A tyrosine in a loop of CasD, a CRISPR Cascade complex protein from Actinomycetota, marks the site considered here: it meets both CDR1 and CDR2 of a designed nanobody and forms a hydrogen bond with its backbone. All structures and outcomes below are computed predictions, and none comes from an experiment.

Target sequence: MSKMTVLLLKLAAPLQSWGASSRFTERTTRHEPSKSGVIGLLAAALGRRREDSVDDLAALRFAVRIDQPGSFMRDFQTEHTRKWDSDTRRFVFNESLSLSKRDYLSDAVFVAALEGDEDLLAECAEALHHPAFPLFLGRRSCPPSTQVYLGLVDGPMMEALADIPWQATERHWNYAYRFRGDKPKETVELKVVYEATEEQAACTLSETVRDVPLSFSQLKREYGWRTETTIRMAVKNSFWSSDDGRPASTSIASEHDPFAILEEGSE

Starting nanobody: EVQLVESGGGLVQAGGSLRLFCAASGFRFRLYDMAWLRQAPGKRREWVALITFDGSTYYADSVKDRFTISRDNAKNTVSLQMNSLKPEDTAIYFCARVFFNKVLLWGQGTQVTVSS

Folding the sequences together gives this model.
């Protein structure tokens, strides 16, 4: 039997857009990365074009941990033509032909996990180090601000996620600690949305979403259905100091500093 | 077979220098963070230095400015240059493949002894 492997990604940028063109419930799909969006990111790294198959990637199991939810932001654009106005002898706006709305998440941080075939995920990991196409977190206006690749480890993916300390920014931590007066804790509880198996779905409250990418082709965009569920997960607080509860003095919020949390190298 | 093999340990006088090497095989070395840890007699294992897959380096306070970790992805090696050695640095030194606060794979270890 081939071993199940987990690819772990950090999705952090000033702006992200995991747009659902479909009928997502407001709660489940507007405020975190979608499976189809993350598979599209991997396809870009691998150099796959829109007409290329993603069946192998779509077969991976998916989860996303919400480390920093960010803020919802909507940008409006209108499509306009101009017409000659003989009264004022200048070009003026014609009526708007359409209104375009573009939704973004501002200052969000997520950790995504993909579980499946070791060889495929290692290929994805290599591609993320040297991506064939530019990487975007949803829209082309949303390039990642940090390295996307976090690691490649053995499954199961929920254990792999739990091993990653809180990936929130130092600014986010300082706001909660200094301005809201929240007591610092050694762990933080984070929301995880994961793709449930049939057995898992039978034991938990779950939702069905149309988010399995079948084709990214512009002529034939197709998505299949998957079941997702939400849990909470305790993870290490990267900013915790046992001496006085103040944030650690290291730049832990810089993207990949495992030493800030290395206390348990006994195993 | 997945393997880490350390070398370069030995006996050295205080103030001296040593360079440790770690040869990795059987896995995609460049995808992983690597570390050196050490264990002195009667003490717990402690981290010494870490180098991330993309080359960022981190050091324990006790060795900062004296030790330098580096990696060579073409040769699948990690090295630790140890300068200004003190008797307190006497320990078995282990190379490790790590993921955040977990050691995924240990080497056999190499003894470093610093005499006064």
């Amino acid at each position: 039997m081939s071993k199940m492997t987990v690819l772990l990604l950090k999705l952090a940028a000033p702006l992200q857009s995991w747009g659902a063109s479909s009928r997502f419930t407001e709660r489940t799909t507007r405020h975190e990365p979608s499976k189809s969006g993350v598979i599209g990111l991997l396809a870009a790294a691998l150099g796959r074009r829109r007409e290329d198959s993603v069946d192998d990637l779509a077969a991976l199991r998916f989860a996303v941990r919400i480390d920093q939810p960010g803020s919802f932001m909507r940008d409006f654009q209108t499509e306009h033509t101009r017409k000659w106005d003989s009264d004022t002898r200048r070009f003026v706006f014609n009526e708007s032909l359409s209104l375009s709305k573009r939704d973004y998440l501002s200052d969000a941080v997520f950790v995504a996990a993909l579980e499946g075939d070791e060889d495929l995920l290692a290929e994805c990991a290599e591609a993320l180090h040297h991506p064939a196409f530019p990487l975007f977190l949803g829209r082309r206006s949303c390039p990642p601000s940090t390295q996307v690749y976090l690691g490649l480890v053995d499954g199961p993916m929920m254990e792999a996620l739990a091993d990653i300390p809180w990936q929130a920014t130092e600014r986010h931590w300082n706001y909660a600690y200094r301005f809201r007066g929240d007591k610092p804790k050694e762990t933080v509880e984070l929301k995880v949305v994961y793709e449930a198996t049939e057995e898992q779905a039978a034991c938990t409250l779950s939702e069905t979403v149309r988010d399995v990418p079948l084709s990214f082709s512009q002529l034939k965009r197709e998505y299949g259905w998957r079941t997702e569920t939400t849990i909470r997960m305790a993870v290490k607080n990267s900013f915790w100091s046992s001496d006085d509860g103040r944030p650690a003095s290291t730049s832990i919020a810089s993207e990949h500093d495992p030493f800030a949390i290395l206390e348990e190298g006994s195993e | 077979e997945v393997q880490l093999v350390e070398s370069g340990g030995g006996l050295v006088q205080a103030g001296g220098s040593l360079r440790l090497f770690c040869a990795a095989s059987g896995f995609r070395f460049r995808l992983y963070d690597m570390a050196w840890l050490r264990q002195a007699p009667g003490k717990r294992r402690e981290w010494v230095a870490l180098i991330t897959f993309d080359g960022s380096t981190y050091y324990a306070d006790s060795v900062k400015d004296r030790f330098t970790i580096s990696r060579d992805n073409a040769k699948n090696t990690v090295s630790l240059q140890m300068n200004s050695l003190k008797p307190e640095d006497t320990a078995i030194y282990f190379c490790a493949r790590v993921f955040f606060n977990k050691v995924l794979l240990w080497g056999q270890g190499t003894q470093v002894t610093v005499s006064s």

The nanobody is numbered sequentially, not by an antibody scheme. All mutations are in the nanobody, and each mutant is compared with the parent sequence, the best design so far.

## Mutant 1: positions 58 and 104

The mutations are Tyr58 to Gly in CDR2 and Leu104 to Gln in CDR3. Tyr58 has no lasting target contact, and Leu104 only grazes target Val153.

Predicted affinity is higher, and this becomes the parent sequence. Gly58 stays free, Gln104 brushes target Leu152 and Val153, and the nanobody shifts, taking its framework Trp47 off target Phe259. These contacts do not explain the gain.

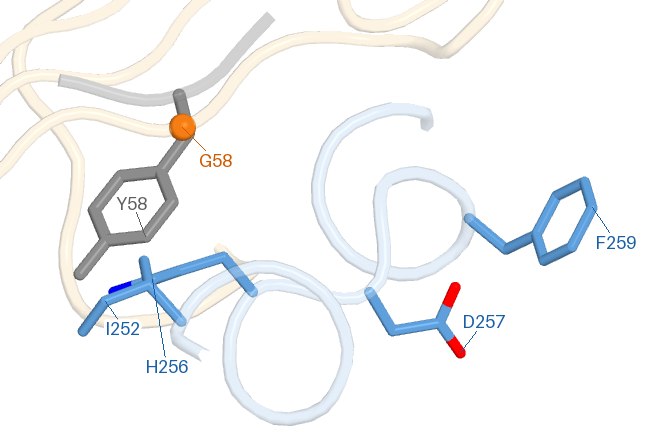
Tyr58 to Gly near target His256 and Phe259, with the old side chain gray, the new residue orange and target residues blue. These views use one predicted model apiece and draw its polar contacts as dashes; the discussion ignores those that don't recur across predictions.

## Mutant 2: positions 31, 53 and 101

Leu31 to Ile in CDR1 accompanies Phe53 to Ile in CDR2 and Asn101 to Tyr in CDR3. Leu31 lies against target Ala125, Glu126 and Leu152 and makes the backbone hydrogen bond to Tyr149. Phe53 meets target His129, Gln147 and Tyr149, while Asn101 touches target Ile261.

Predicted affinity is much lower, and no reliable binding mode emerges. A branch near the backbone at 31, a lost ring at 53 or added bulk at 101 could each be responsible.

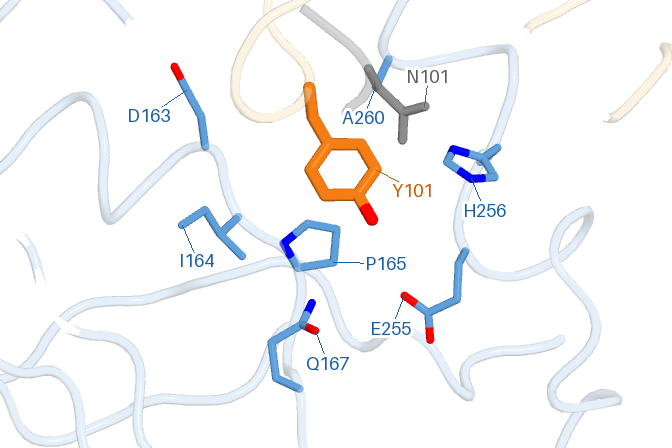
Asn101 to Tyr, overlaid on the parent pose near target Asp163, Pro165 and His256.

## Mutant 3: positions 30 and 100

Arg30 to Met alters a CDR1 residue that forms a salt bridge with target Glu126. Phe100 to Gly alters one in CDR3 that rests on target Ile164 and Pro165.

The pair is expected to reduce affinity sharply, and the nanobody cannot be placed with confidence. Losing the charge pair, the nonpolar cover or both probably accounts for this, and glycine may also loosen the loop.

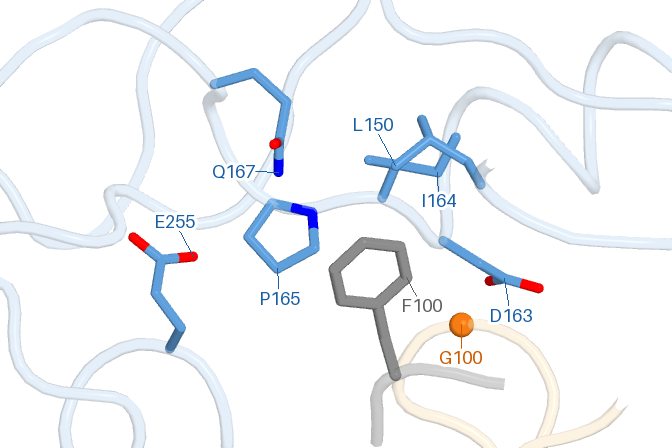
Phe100 to Gly, overlaid on the parent pose beside target Ile164 and Pro165.

## Mutant 4: positions 28, 99 and 103

This mutant combines Arg28 to Phe in CDR1 with Phe99 to Trp and Val103 to Asn in CDR3. Arg28 touches target Ala122 and pairs with Glu126. Phe99 sits among target Leu8, Gly151, Val153 and Ile164, whereas Val103 has no regular partner.

Predicted affinity falls steeply, leaving the geometry uncertain. Tryptophan may be too large for that hydrophobic patch, though its effect is not isolated.

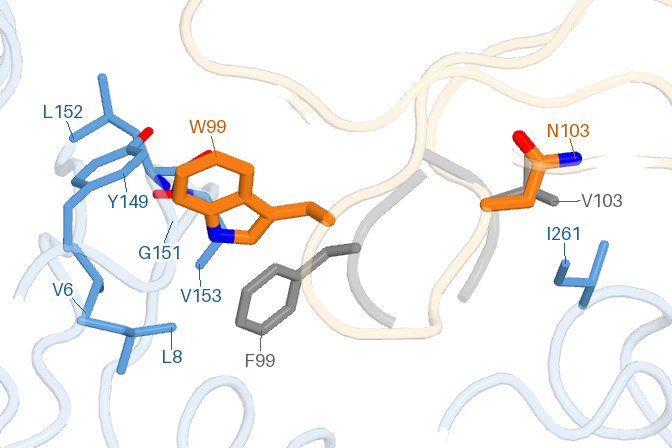
Phe99 to Trp and Val103 to Asn, overlaid on the parent pose near target Leu8, Gly151 and Val153.

## Mutant 5: positions 31 and 52

Leu31 to His is paired with Thr52 to Arg in CDR2. Leu31 spans the target's helical Ala125 and strand residue Leu152, while Thr52 just reaches target His256.

A large loss of affinity is predicted, with no dependable pose. A polar ring plausibly suits leucine's site poorly, and the long arginine may crowd the interface.

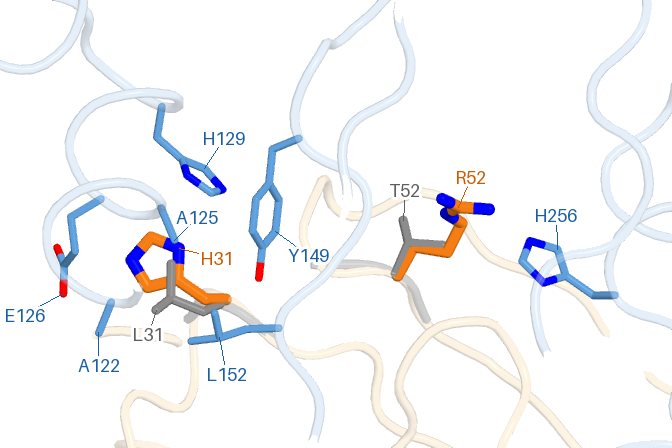
Leu31 to His and Thr52 to Arg, overlaid on the parent pose with target Ala125, Tyr149, Leu152 and His256.

## Mutant 6: positions 52, 99 and 100

Here Thr52 to Ser joins Phe99 to Asn and Phe100 to Met. The threonine skims target His256, and the phenylalanines together cover the target patch around Leu8, Val153, Ile164 and Pro165.

Predicted affinity is far lower. In a shifted pose, Ser52 is free, Asn99 touches target Val153 and hydrogen bonds to the backbone of Leu150, and Met100 meets target Pro165 and Ile261. The new hydrogen bond apparently cannot repay the lost aromatic burial.

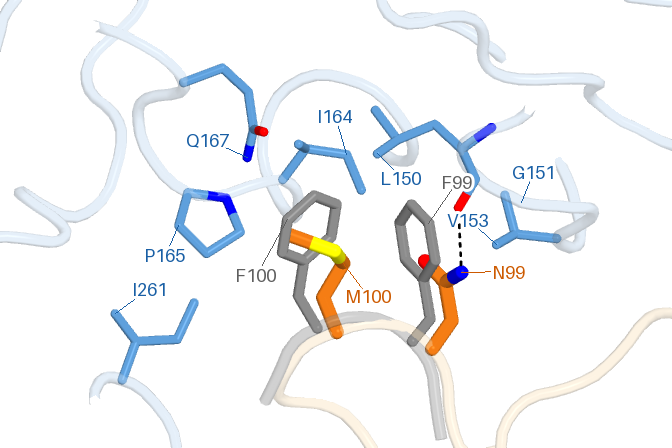
Phe99 to Asn and Phe100 to Met among target Leu150, Val153, Pro165 and Ile261.

## Mutant 7: positions 31, 99 and 102

Leu31 to Tyr and Phe99 to Trp enlarge the residues lying against target Ala125 and Val153, respectively. Lys102 to His replaces a CDR3 side chain that leans on target Asp163 and forms a salt bridge with it.

These mutations are expected to reduce affinity greatly. No trustworthy arrangement is found, so crowding by the larger rings and loss of the positive charge remain conjectures.

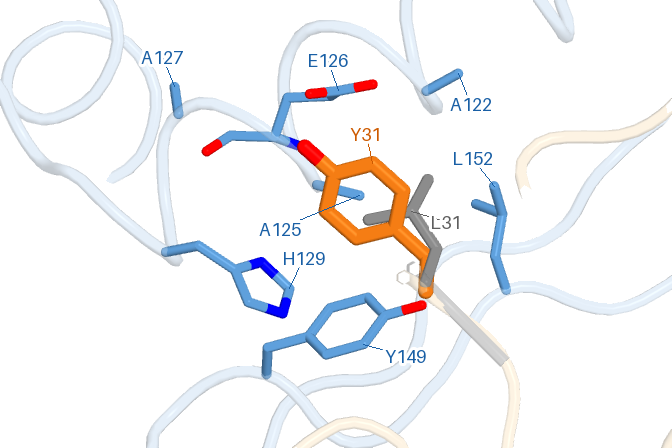
Leu31 to Tyr, overlaid on the parent pose beside target Ala125, Glu126 and Tyr149.

## Mutant 8: positions 52, 101 and 102

The mutations are Thr52 to Ser, Asn101 to Ile and Lys102 to Asn. The original residues respectively graze target His256, touch Ile261 and pair with Asp163.

Predicted affinity is lower. Ser52 has no stable partner, Ile101 meets target His256 and Pro258, and Asn102 hydrogen bonds to target Asp163. Trading a salt bridge for a neutral bond is a likely cost, although the other mutations may contribute.

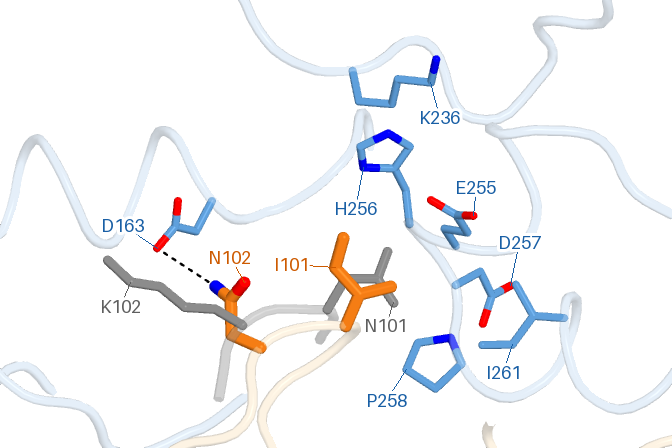
Asn101 to Ile and Lys102 to Asn near target Asp163, His256 and Pro258.

## Mutant 9: positions 30, 99 and 101

Arg30 to Tyr, Phe99 to Met and Asn101 to Arg change the partners of target Glu126, the Val153 patch and Ile261, in that order.

Modelled affinity drops a long way, and the pose is unresolved. Tyrosine cannot keep the salt bridge, and flexible methionine may be a poor substitute for a flat ring.

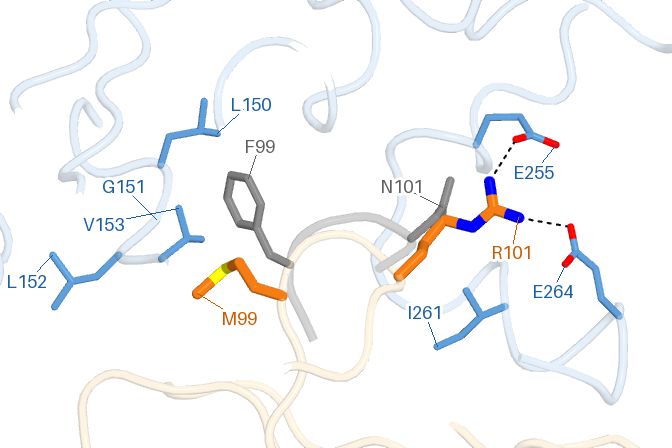
Phe99 to Met and Asn101 to Arg with target Gly151, Val153 and Ile261.

## Mutant 10: positions 31 and 104

Leu31 to Ile returns, now with Gln104 to Glu. Leu31 contacts target Ala125, Glu126 and Leu152, and Gln104 lightly touches target Leu152 and Val153.

The result is a much lower predicted affinity, without a credible pose. This suggests that shape matters at 31 as well as hydrophobicity, but a new negative charge near an acidic target surface could also be responsible.

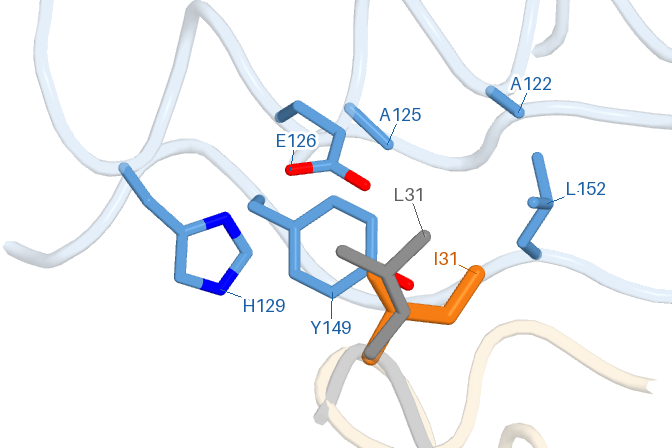
Leu31 to Ile, overlaid on the parent pose among target Ala125, Glu126 and Leu152.

## Mutant 11: positions 56 and 99

Ser56 to Asp affects a CDR2 residue with no persistent contact. Phe99 to Val shortens the side chain that reaches target Leu8, Gly151, Val153 and Ile164.

Affinity is predicted to fall markedly, and the placement is unreliable. Valine is probably too short to span the patch, though the added charge cannot be excluded as a cause.

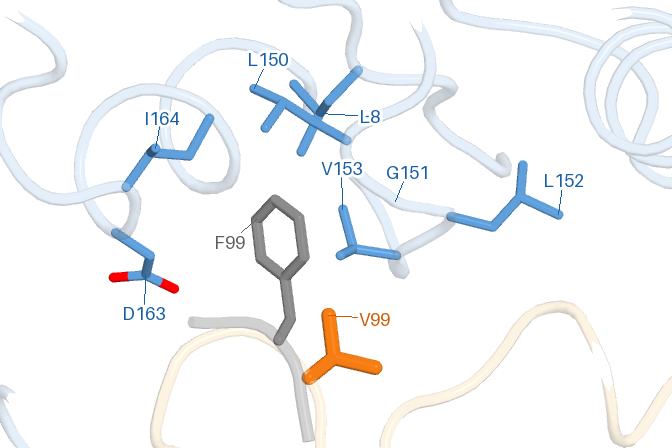
Phe99 to Val beside target Leu8, Val153 and Ile164.

## Mutant 12: positions 28, 53 and 101

The parent sequence, still mutant 1, receives Arg28 to Tyr, Phe53 to Trp and Asn101 to Ser. Arg28 engages target Ala122 and Glu126, Phe53 lies on target His129, Gln147 and Tyr149, and Asn101 meets target Ile261.

The set is expected to enhance affinity and is carried forward. Tyr28 lies along target Glu118, Asp119 and Ala122, hydrogen bonding to Asp119, while nanobody Arg30 settles against target Glu126. Trp53 keeps the old ring's partners, and Ser101 only brushes target Ile261. A hydroxyl-bearing ring may suit the acidic helix, but the broader ring at 53 or smaller residue at 101 could share the credit.

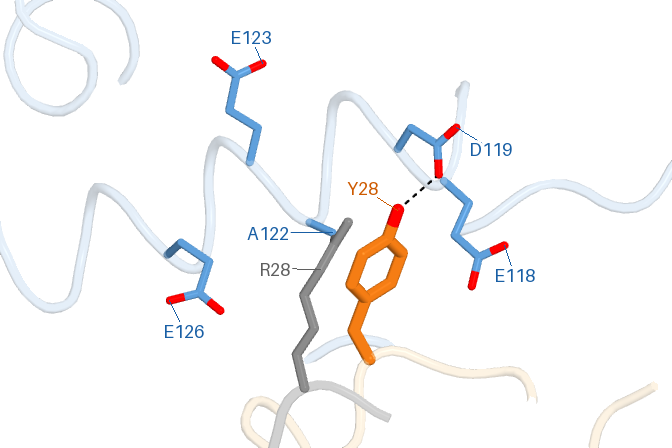
Arg28 to Tyr alongside target Glu118, Asp119 and Ala122.

## Mutant 13: positions 32, 50 and 99

Tyr32 to Pro in CDR1 and Leu50 to Arg in CDR2 accompany Phe99 to Leu. Tyr32 rests on target Leu152, Leu50 on target Pro258 and Phe259, and Phe99 on its hydrophobic patch.

Predicted affinity is far lower, so the parent sequence stands. The pose moves: Pro32 scarcely reaches target Tyr149, Arg50 keeps only target Pro258, and Leu99 loses target Leu8 and Gly151. Nanobody Gln104 also loses a hydrogen bond to the backbone of target Leu152. Thinner nonpolar contact is the likely cause, despite new contacts made by nanobody Trp47 and Phe100.

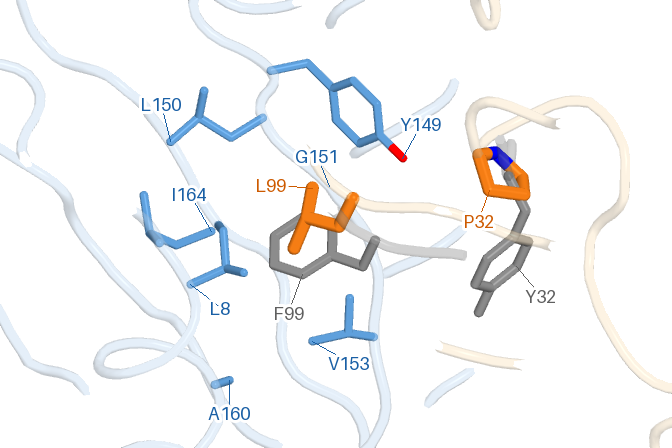
Phe99 to Leu and Tyr32 to Pro near target Leu8, Tyr149, Val153 and Ile164.

## Mutant 14: positions 33, 59 and 103

Asp33 to Arg in CDR1 comes with Tyr59 to Leu in CDR2 and Val103 to Gln. Asp33 and Tyr59 make glancing contact with target Pro258 and Leu262, respectively, and Val103 has no consistent partner.

Predicted affinity rises, and all three mutations are kept. Arg33 now lies against target Pro258, while contacts at 59 and 103 are unchanged. Nanobody Trp53 gains target Gly151, and Lys102 fits less closely against target Asp163 but retains the salt bridge. Arginine's longer reach toward the proline may help, though no mutant tests it alone.

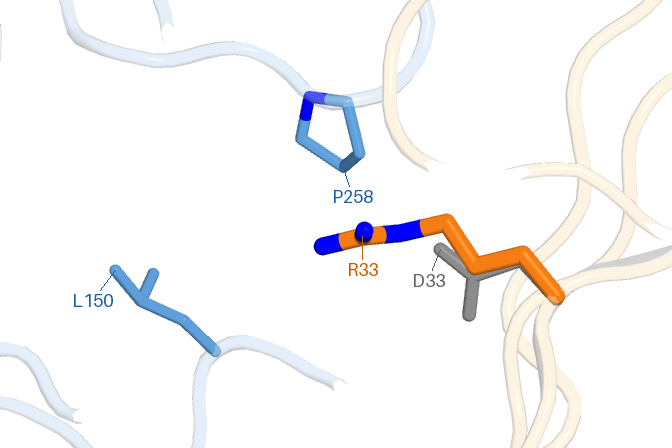
Asp33 to Arg with target Leu150 and Pro258.

## What the target favors

Mutant 14 is the best design overall, with a predicted affinity far above that of the start and a confidently modelled interface. It carries Tyr28, Arg33, Trp53, Gly58, Leu59, Ser101, Gln103 and Gln104.

Final nanobody: EVQLVESGGGLVQAGGSLRLFCAASGFYFRLYRMAWLRQAPGKRREWVALITWDGSTGLADSVKDRFTISRDNAKNTVSLQMNSLKPEDTAIYFCARVFFSKQQLWGQGTQVTVSS

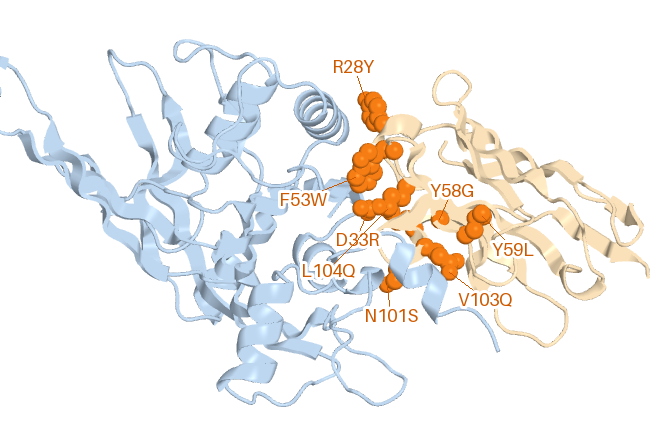
The final complex, with the target pale blue, the nanobody pale orange and side chains that differ from the start as orange spheres.

The predictions favor a closely fitted hydrophobic core: leucine at nanobody position 31, between the target's helix and strand, and phenylalanines at 99 and 100, over target Val153, Ile164 and Pro165. Around it they favor positive side chains at 30, 97 and 102, facing target Glu126, Asp154 and Asp163, although Arg97 is never varied. Gains accompany tyrosine at 28, tryptophan at 53 against target Tyr149, arginine at 33, a small residue at 101 and glutamine at 104.

The predictions disfavor reshaping the side chains at 31, 99 or 100, even conservatively, removing the charge at 30 or 102, and adding bulk at 101. Because every mutant carries several mutations, each preference is inferred from combinations.